# Designing a minibinder for an AraC family regulator

A tyrosine on one of the target's strands lies near histidine and isoleucine side chains from a neighbouring helix. This site belongs to an AraC family transcriptional regulator from Bacteroidota, and the sequence may be just one domain of it.

The target: MSGDYLHHPFEIVYKETDEVLKQAHRHNFFELVYIIDGTGTHCINKNKFEYCNGHLFLLTPQDMHKVTVKTTTKFFLIRFNDIYFKSQNEQASSQQKEWINKLEYIFHNTTHSPGCILKGMSDRVLVKALIDGLIKEHINKEPYHQEIIHQIVNTLISIVARNIYIKVPKRMKPDANNDDTTLKIIHYVQANIYKPELLKAEQIANAFQISVNYLSEYFKKHTGETLQTYITNYKLRLVEARLIHSDMRINEIAFELHFTDESHLNRIFKKYKGISPSGYRKQILFDKKTVIAATA

The starting binder, 81 residues long: SEKEINERISKMSNREKLELYKRAIRELKKGNPYYKPIISALEAVFFAMALGKKGNYEIIIALGGYVDYEKLLKVYERILR

Here is the predicted structure of the unmutated complex.
């Protein structure tokens, strides 16, 4: 792997391995992980995802991950960070700037990897074709191959964004200052989600050298929700991921994410999803069995 | 021409390709830009060969940025051994 930070708008890496990939240090980039060929298990934070050919995962700068390879795996990695968004905005029309701002918001507010990002076969076929095309352009170096590769990367990032499905706030400003401070606060919350002492309003306000009152008004103005509501909703998305992608017991999830107890988590999650955590997990298992039976 | 470079490279052994790559990198570091097309052609060949081989390696496909040629050379040496 390259080092801990990316100094370019994006970077493309081909990697082949049959060894366990160890946990990396934090990076300053997002990483799209496409499986060209191979099988194994991708553990992202405590969530386990089996992978195979054509799967695409998103790793955020806050994610810790391991890969356990079952069969030799060929990875195609696309890394990008805030430099990418800035470079796109500098050259964009006003309509394009609005789209880039939405992309930036979506990626900075993703809470977990739900496994393969690609929800349907249409996007899986499209992504495969784009990655195959990117490789072909790099090898053959036909006229305009660099420009074509750039557009393929832009298209891939957009496809990932639409598959993440994050609600963009109504008050989202169309200008480039989706505000460095707002995004920095969101990153701080996500980085410290397991450390509740660091998520107290006073600690956050202190870290950003602003008053607690200003922090509250500022965050709600720029995101459309209170800081506490954002933190709770982010935790609930992590709970959902644990229910789908891990064997953790409900009380263990409540402990990890600092709910008062299992009853507290049950009540809050039921408001969030309409059913209890255990009911939600049962539904996921039933839906998996139904799909398997229908394909038999 | 690029066609001529590619034809000459295609006739080389893997050892010859690696030695040319090393030389091309040294010349580029000395400020000789005429070795850029040779580096580009060799990297395309090495990447195509990497796709057909098993191992534990990574190849960075940089677009207009900094390139760590020493790191890439080590990868290509391992792939082509």
């Amino acid at each position: 792997m390259s080092g801990d930070y990316l100094h370019h708008p994006f970077e493309i890496v081909y990697k082949e391995t049959d060894e366990v990939l160890k946990q990396a240090h934090r990076h300053n980039f997002f990483e799209l992980v496409y499986i060209i060929d191979g099988t194994g298990t991708h553990c992202i934070n405590k969530n386990k995802f089996e992978y195979c050919n054509g799967h695409l995962f998103l790793l955020t700068p806050q994610d810790m991950h391991k890969v356990t390879v079952k069969t030799t795996t060929k990875f195609f990695l696309i890394r990008f960070n805030d430099i990418y968004f800035k470079s796109q905005n500098e050259q964009a029309s006003s309509q394009q700037k609005e789209w880039i701002n939405k992309l930036e918001y979506i990626f900075h507010n993703t809470t977990h990897s739900p496994g393969c990002i690609l929800k349907g076969m249409s996007d899986r076929v499209l992504v495969k074709a784009l990655i195959d095309g990117l490789i072909k352009e790099h090898i053959n170096k036909e006229p305009y191959h660099q420009e074509i590769i750039h557009q393929i990367v832009n298209t891939l990032i957009s496809i990932v964004a639409r598959n993440i499905y994050i609600k963009v706030p109504k008050r989202m400003k169309p200008d480039a200052n989706n505000d460095d401070t707002t995004l920095k606060i969101i990153h701080y919350v996500q980085a410290n989600i397991y450390k509740p002492e660091l998520l107290k309003a006073e600690q956050i306000a202190n870290a950003f050298q602003i008053s607690v009152n200003y922090l509250s008004e500022y965050f709600k103005k720029h995101t459309g929700e209170t800081l506490q509501t954002y933190i709770t909703n982010y935790k609930l998305r992590l709970v959902e991921a644990r229910l789908i992608h891990s064997d953790m017991r409900i009380n263990e999830i409540a402990f990890e994410l600092h709910f008062t107890d299992e009853s507290h988590l049950n009540r809050i999650f039921k408001k969030y999803k309409g059913i209890s955590p255990s009911g939600y997990r049962k539904q996921i298992l039933f839906d998996k069995k139904t799909v398997i039976a229908a394909t038999a | 021409s690029e066609k001529e470079i590619n034809e000459r490279i295609s006739k080389m052994s893997n050892r010859e390709k690696l030695e040319l790559y090393k030389r091309a990198i040294r010349e580029l570091k000395k400020g000789n830009p005429y070795y850029k097309p040779i580096i580009s052609a060799l990297e395309a060949v090495f990447f195509a060969m990497a796709l057909g081989k098993k191992g534990n390696y990574e190849i960075i496909i940089a677009l207009g940025g900094y390139v760590d040629y020493e790191k890439l050379l080590k990868v290509y040496e391992r792939i082509l051994r």

Every structure and binding effect here is computed, and none is measured. The binder pairs a strand with the target's I12 to E16 and rests its third helix on Y14, H138 and I139. Each design is compared with the parent, the best design so far.

## The loops flanking the binder's strand

The binder's G55, in the loop before the strand, makes a backbone hydrogen bond to the target's E16. Is there a binding penalty for G55H? Yes, a penalty is predicted, and the parent stays. The complex has no reliable model, but the loop may need a backbone shape that glycine adopts more easily.

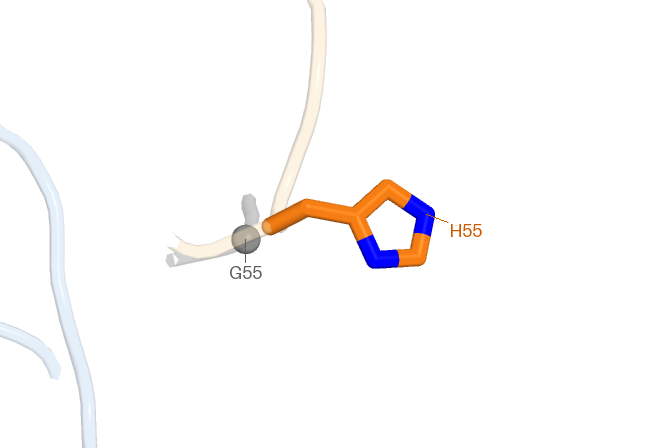
G55H, with no target residue near enough to draw; close-ups show the old side chain in gray, the new in orange and target residues in blue. The close-ups each come from a single predicted structure, whose polar contacts are dashed; a bond that most other predictions lack is treated as absent in the text.

Past the strand, the binder's L63 lies against the target's F10 and I149. How does binding shift, if at all, with L63Y? Predicted binding shifts upward, and this design becomes the parent. The tyrosine keeps F10 but loses I149. Its ring may suit an aromatic neighbour, though the contacts alone do not explain the gain.

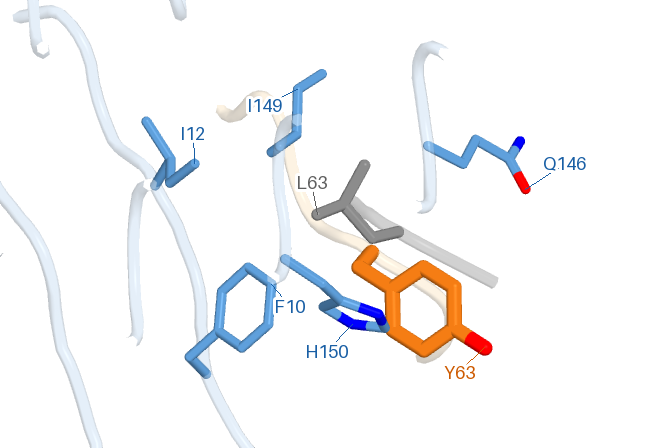
L63Y among the target's F10, I12, Q146, I149 and H150.

## The third helix and the strand pairing

The binder's A44 sits on the third helix against the target's I139 and K141. Which direction does binding move with A44L? Sharply downward in the prediction, so the replacement is dropped. No dependable pose emerges, probably because leucine needs more room than this spot offers.

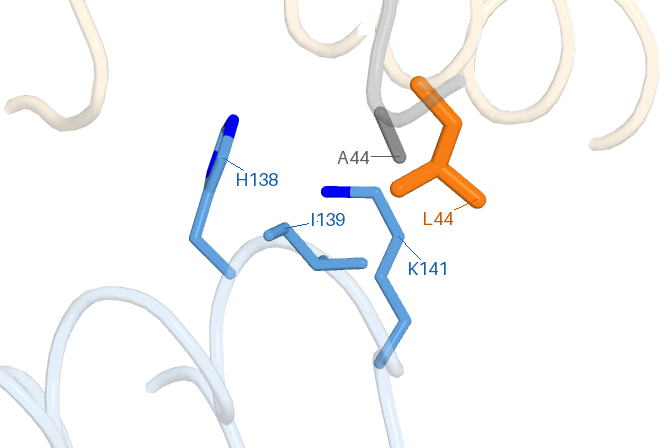
A44L beside the target's H138, I139 and K141.

On the same helix, F47 nestles against the target's Y14, H138 and I139, while the binder's loop residue N56 hydrogen-bonds to T17 and D18 and touches E19. Is there a cost to F47Y with N56D? Yes, a large predicted one, and neither is kept. The binder cannot be placed with confidence. A buried hydroxyl or an acid beside acids could be responsible, but this design cannot separate them.

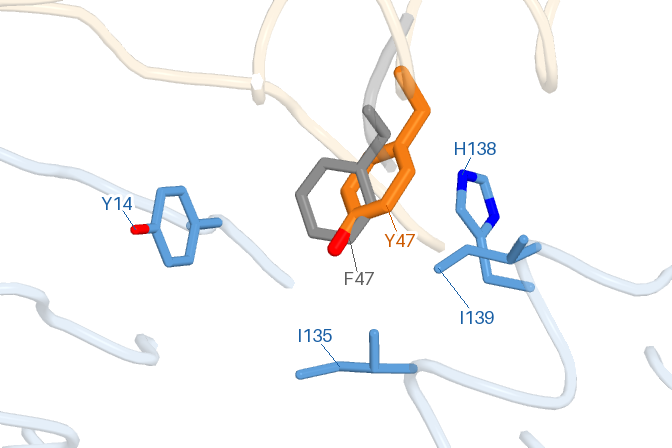
F47Y with the target's Y14, I135, H138 and I139.

In the binder's strand, Y57 touches the target's Y14 and E16 and hydrogen-bonds to E16, while I60 touches E11. How does binding respond to Y57K with I60T? Computed binding rises greatly, and both enter the parent. K57 preserves the backbone pairing and Y14 contact and forms a salt bridge with E16. T60 touches E11 and V13, while N56 loses its T17 hydrogen bond and E19 contact. Charge pairing and threonine's liking for exposed strands are both plausible reasons, and neither replacement can claim the credit alone.

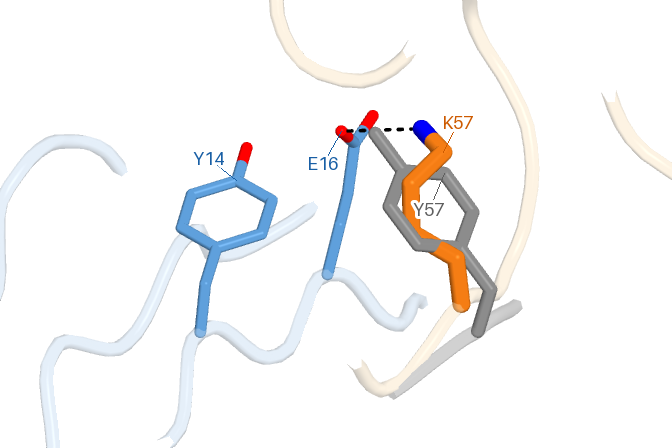
Y57K next to the target's Y14 and E16.

Just beyond the strand, the binder's I61 pairs its backbone with the target's I12 and leans on I12 and H138. Which way does binding go with I61L? Upward, the model predicts, and leucine is carried forward. L61 keeps the same partners. T60 lets go of V13, but Y63 gains contact with H145 and hydrogen bonds to K141 and, through its backbone, H150. Leucine's different branching may let the loop settle closer.

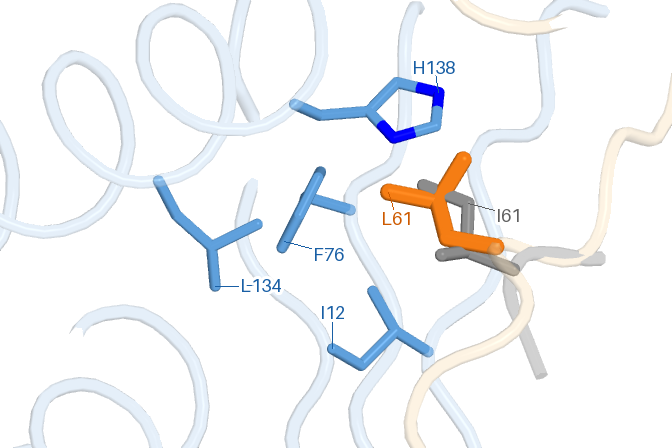
L61, from the I61L replacement, among the target's I12, F76, L134 and H138.

Back on the helix, F47 still rests on the target's Y14, H138 and I139. Does F47L carry a penalty? Yes, a heavy one is predicted, and phenylalanine stays. No trustworthy pose is found. Leucine is also hydrophobic, but probably cannot fill the space as a flat ring does.

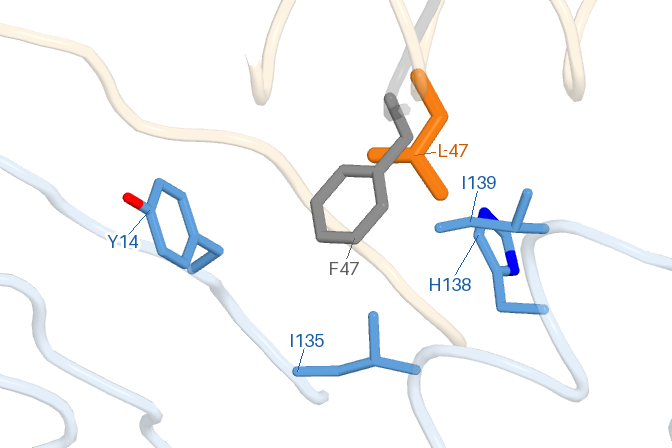
F47L facing the target's Y14, I135, H138 and I139.

A44 still touches the target's I139 and K141. How does binding shift with A44S? It shifts downward in the prediction, and the parent stands. Serine retains those contacts and hydrogen-bonds to the backbone of H138 and I139. However, the binder loses hydrogen bonds from S40 to K141 and from Y63 to H150, along with Y66's packing on H8. The new bonds may not repay these disturbances.

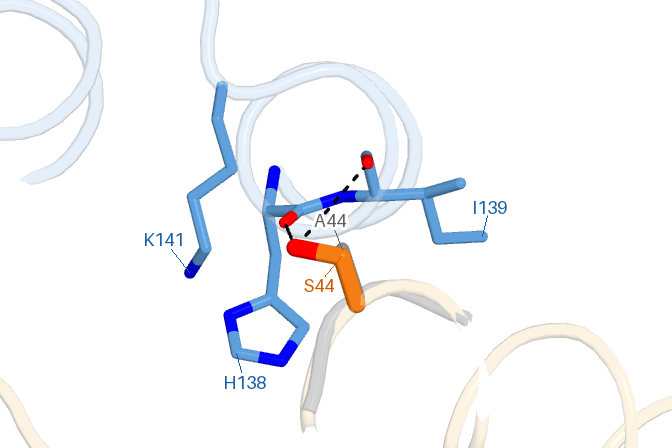
A44S beside the target's H138, I139 and K141.

## Around the rim of the interface

The binder's N56 now touches the target's T17 and hydrogen-bonds to D18 and E19. Which direction does binding take with N56D alone? Steeply downward, as modelled, so asparagine remains. Aspartate keeps the T17 contact and the bond to D18's backbone, but brings negative charge close to D18 and E19, and Y63 loses H145. Repulsion in place of hydrogen bonding is the likely cause. This replacement could account for the earlier paired loss, leaving F47Y's own effect unknown.

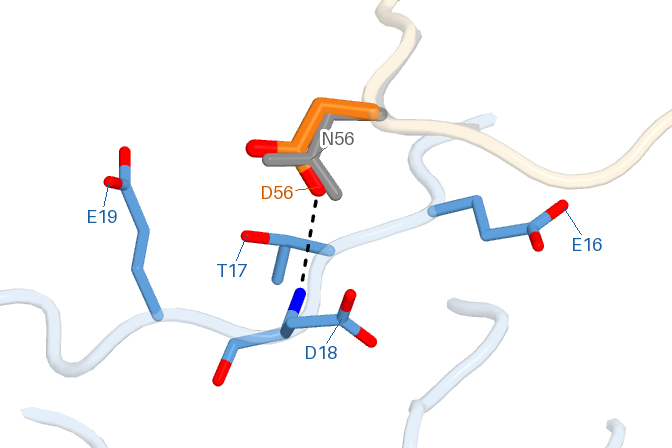
N56D near the target's E16, T17, D18 and E19.

On the binder's first helix, E2 only grazes the target's K141. Any penalty from E2M? None is predicted, and no bonus either, so the parent is unchanged. Methionine finds no lasting partner, suggesting that this position contributes little.

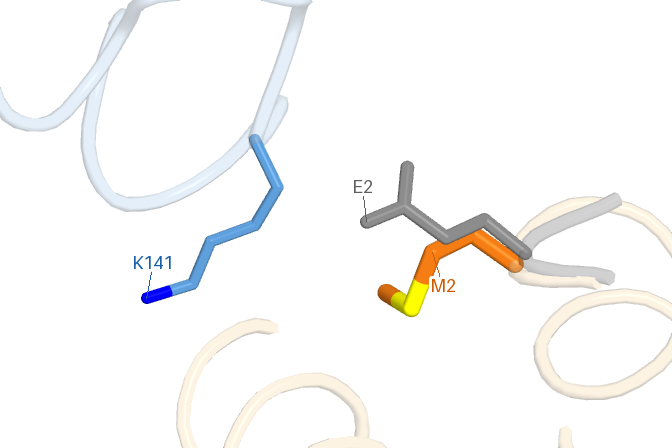
E2M with the target's K141.

By now the binder's Y63 touches the target's F10, I12, H138, H145, Q146 and I149, and hydrogen-bonds to H138, K141 and H150. What happens to binding with Y63T? Predicted binding falls, and tyrosine is retained. Threonine reaches only H8. Contacts rearrange elsewhere, with E58 gaining a salt bridge to the target's R79 and A48 losing I139. The short side chain apparently cannot span the target's strand and helices.

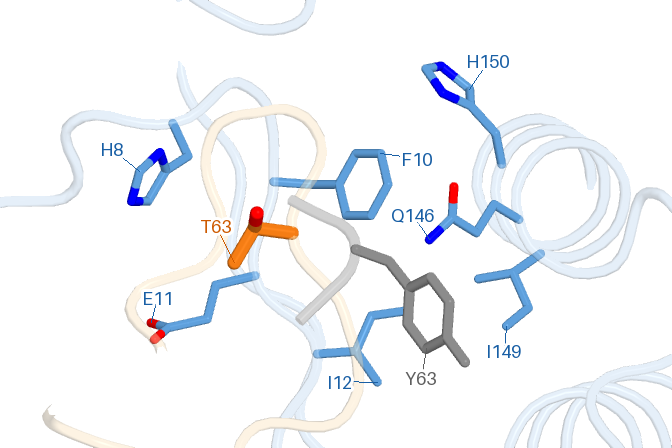
Y63T amid the target's H8, F10, I12, Q146, I149 and H150.

Next in that loop, G64 brushes the target's H8, P9 and F10. Which way does G64R move binding? Far downward in the computation, and glycine stays. Arginine forms a salt bridge with the target's E147, but Y63 loses H138 and its hydrogen bond to K141. The new side chain seems to pull the loop out of position.

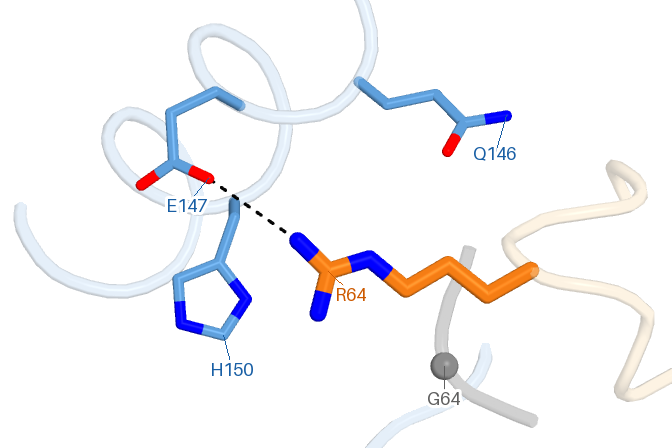
G64R near the target's Q146, E147 and H150, with the old binder laid onto the new pose.

## The binder's helices

F47 remains against the target's Y14, H138 and I139. Is there a penalty for F47M? Yes, a large one is expected, and the parent holds. The modelled placement is unreliable. Like leucine, flexible methionine seems a poor substitute for the ring.

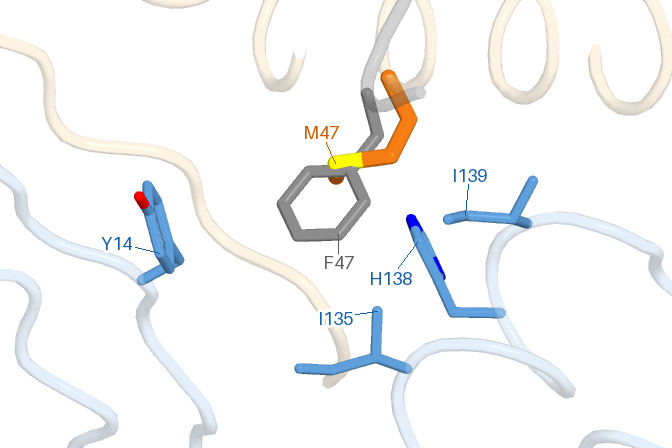
F47M facing the target's Y14, I135, H138 and I139.

A44 touches the target's I139 and K141, whereas V75, on the binder's fourth helix, has no persistent target contact. How does binding shift with A44S plus V75T? Predicted binding hardly shifts, and neither is adopted. Serine again bonds to the backbone of H138 and I139, S40 again loses K141, and T75 stays clear of the target. Y63 and Y66 keep their contacts this time, but why V75T would offset serine's cost is unclear.

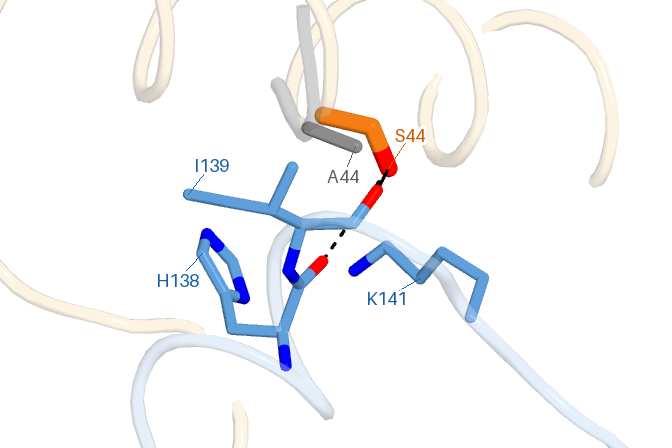
A44S with the target's H138, I139 and K141.

## The whole interface

The best design carries Y57K, I60T, I61L and L63Y. It is predicted to bind far better than the start, with a confidently modelled interface.

Its sequence: SEKEINERISKMSNREKLELYKRAIRELKKGNPYYKPIISALEAVFFAMALGKKGNKEITLAYGGYVDYEKLLKVYERILR

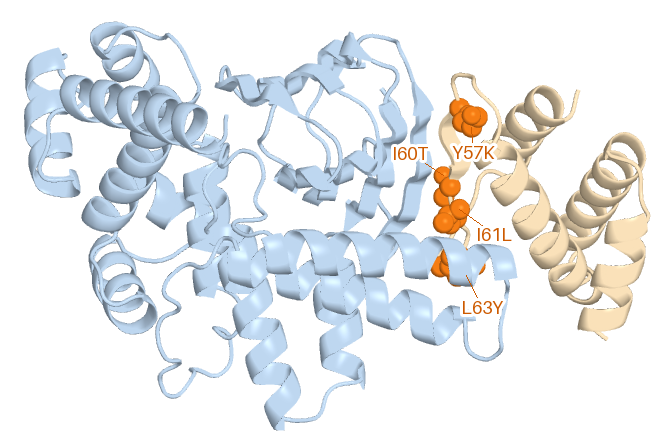
The final complex, with the target pale blue, the binder pale orange and side chains that differ from the start as orange spheres.

The predictions favor a binder that pairs its backbone with the target's I12, Y14 and E16 while holding phenylalanine at binder position 47 against Y14, H138 and I139. Position 44 should stay small, preferably alanine. Leucine suits 61, and tyrosine at 63 reaches from the target's F10 to its helices. Lysine at 57, facing E16, and threonine at 60 are favored as a pair, and neutral asparagine at 56 suits the acidic D18 and E19.

The predictions disfavor an acid at 56, bulk at 44, leucine or methionine at 47, threonine at 63, and large side chains in place of the glycines at 55 and 64. They also suggest that a new hydrogen bond or salt bridge is a poor bargain when it unsettles the contacts around it.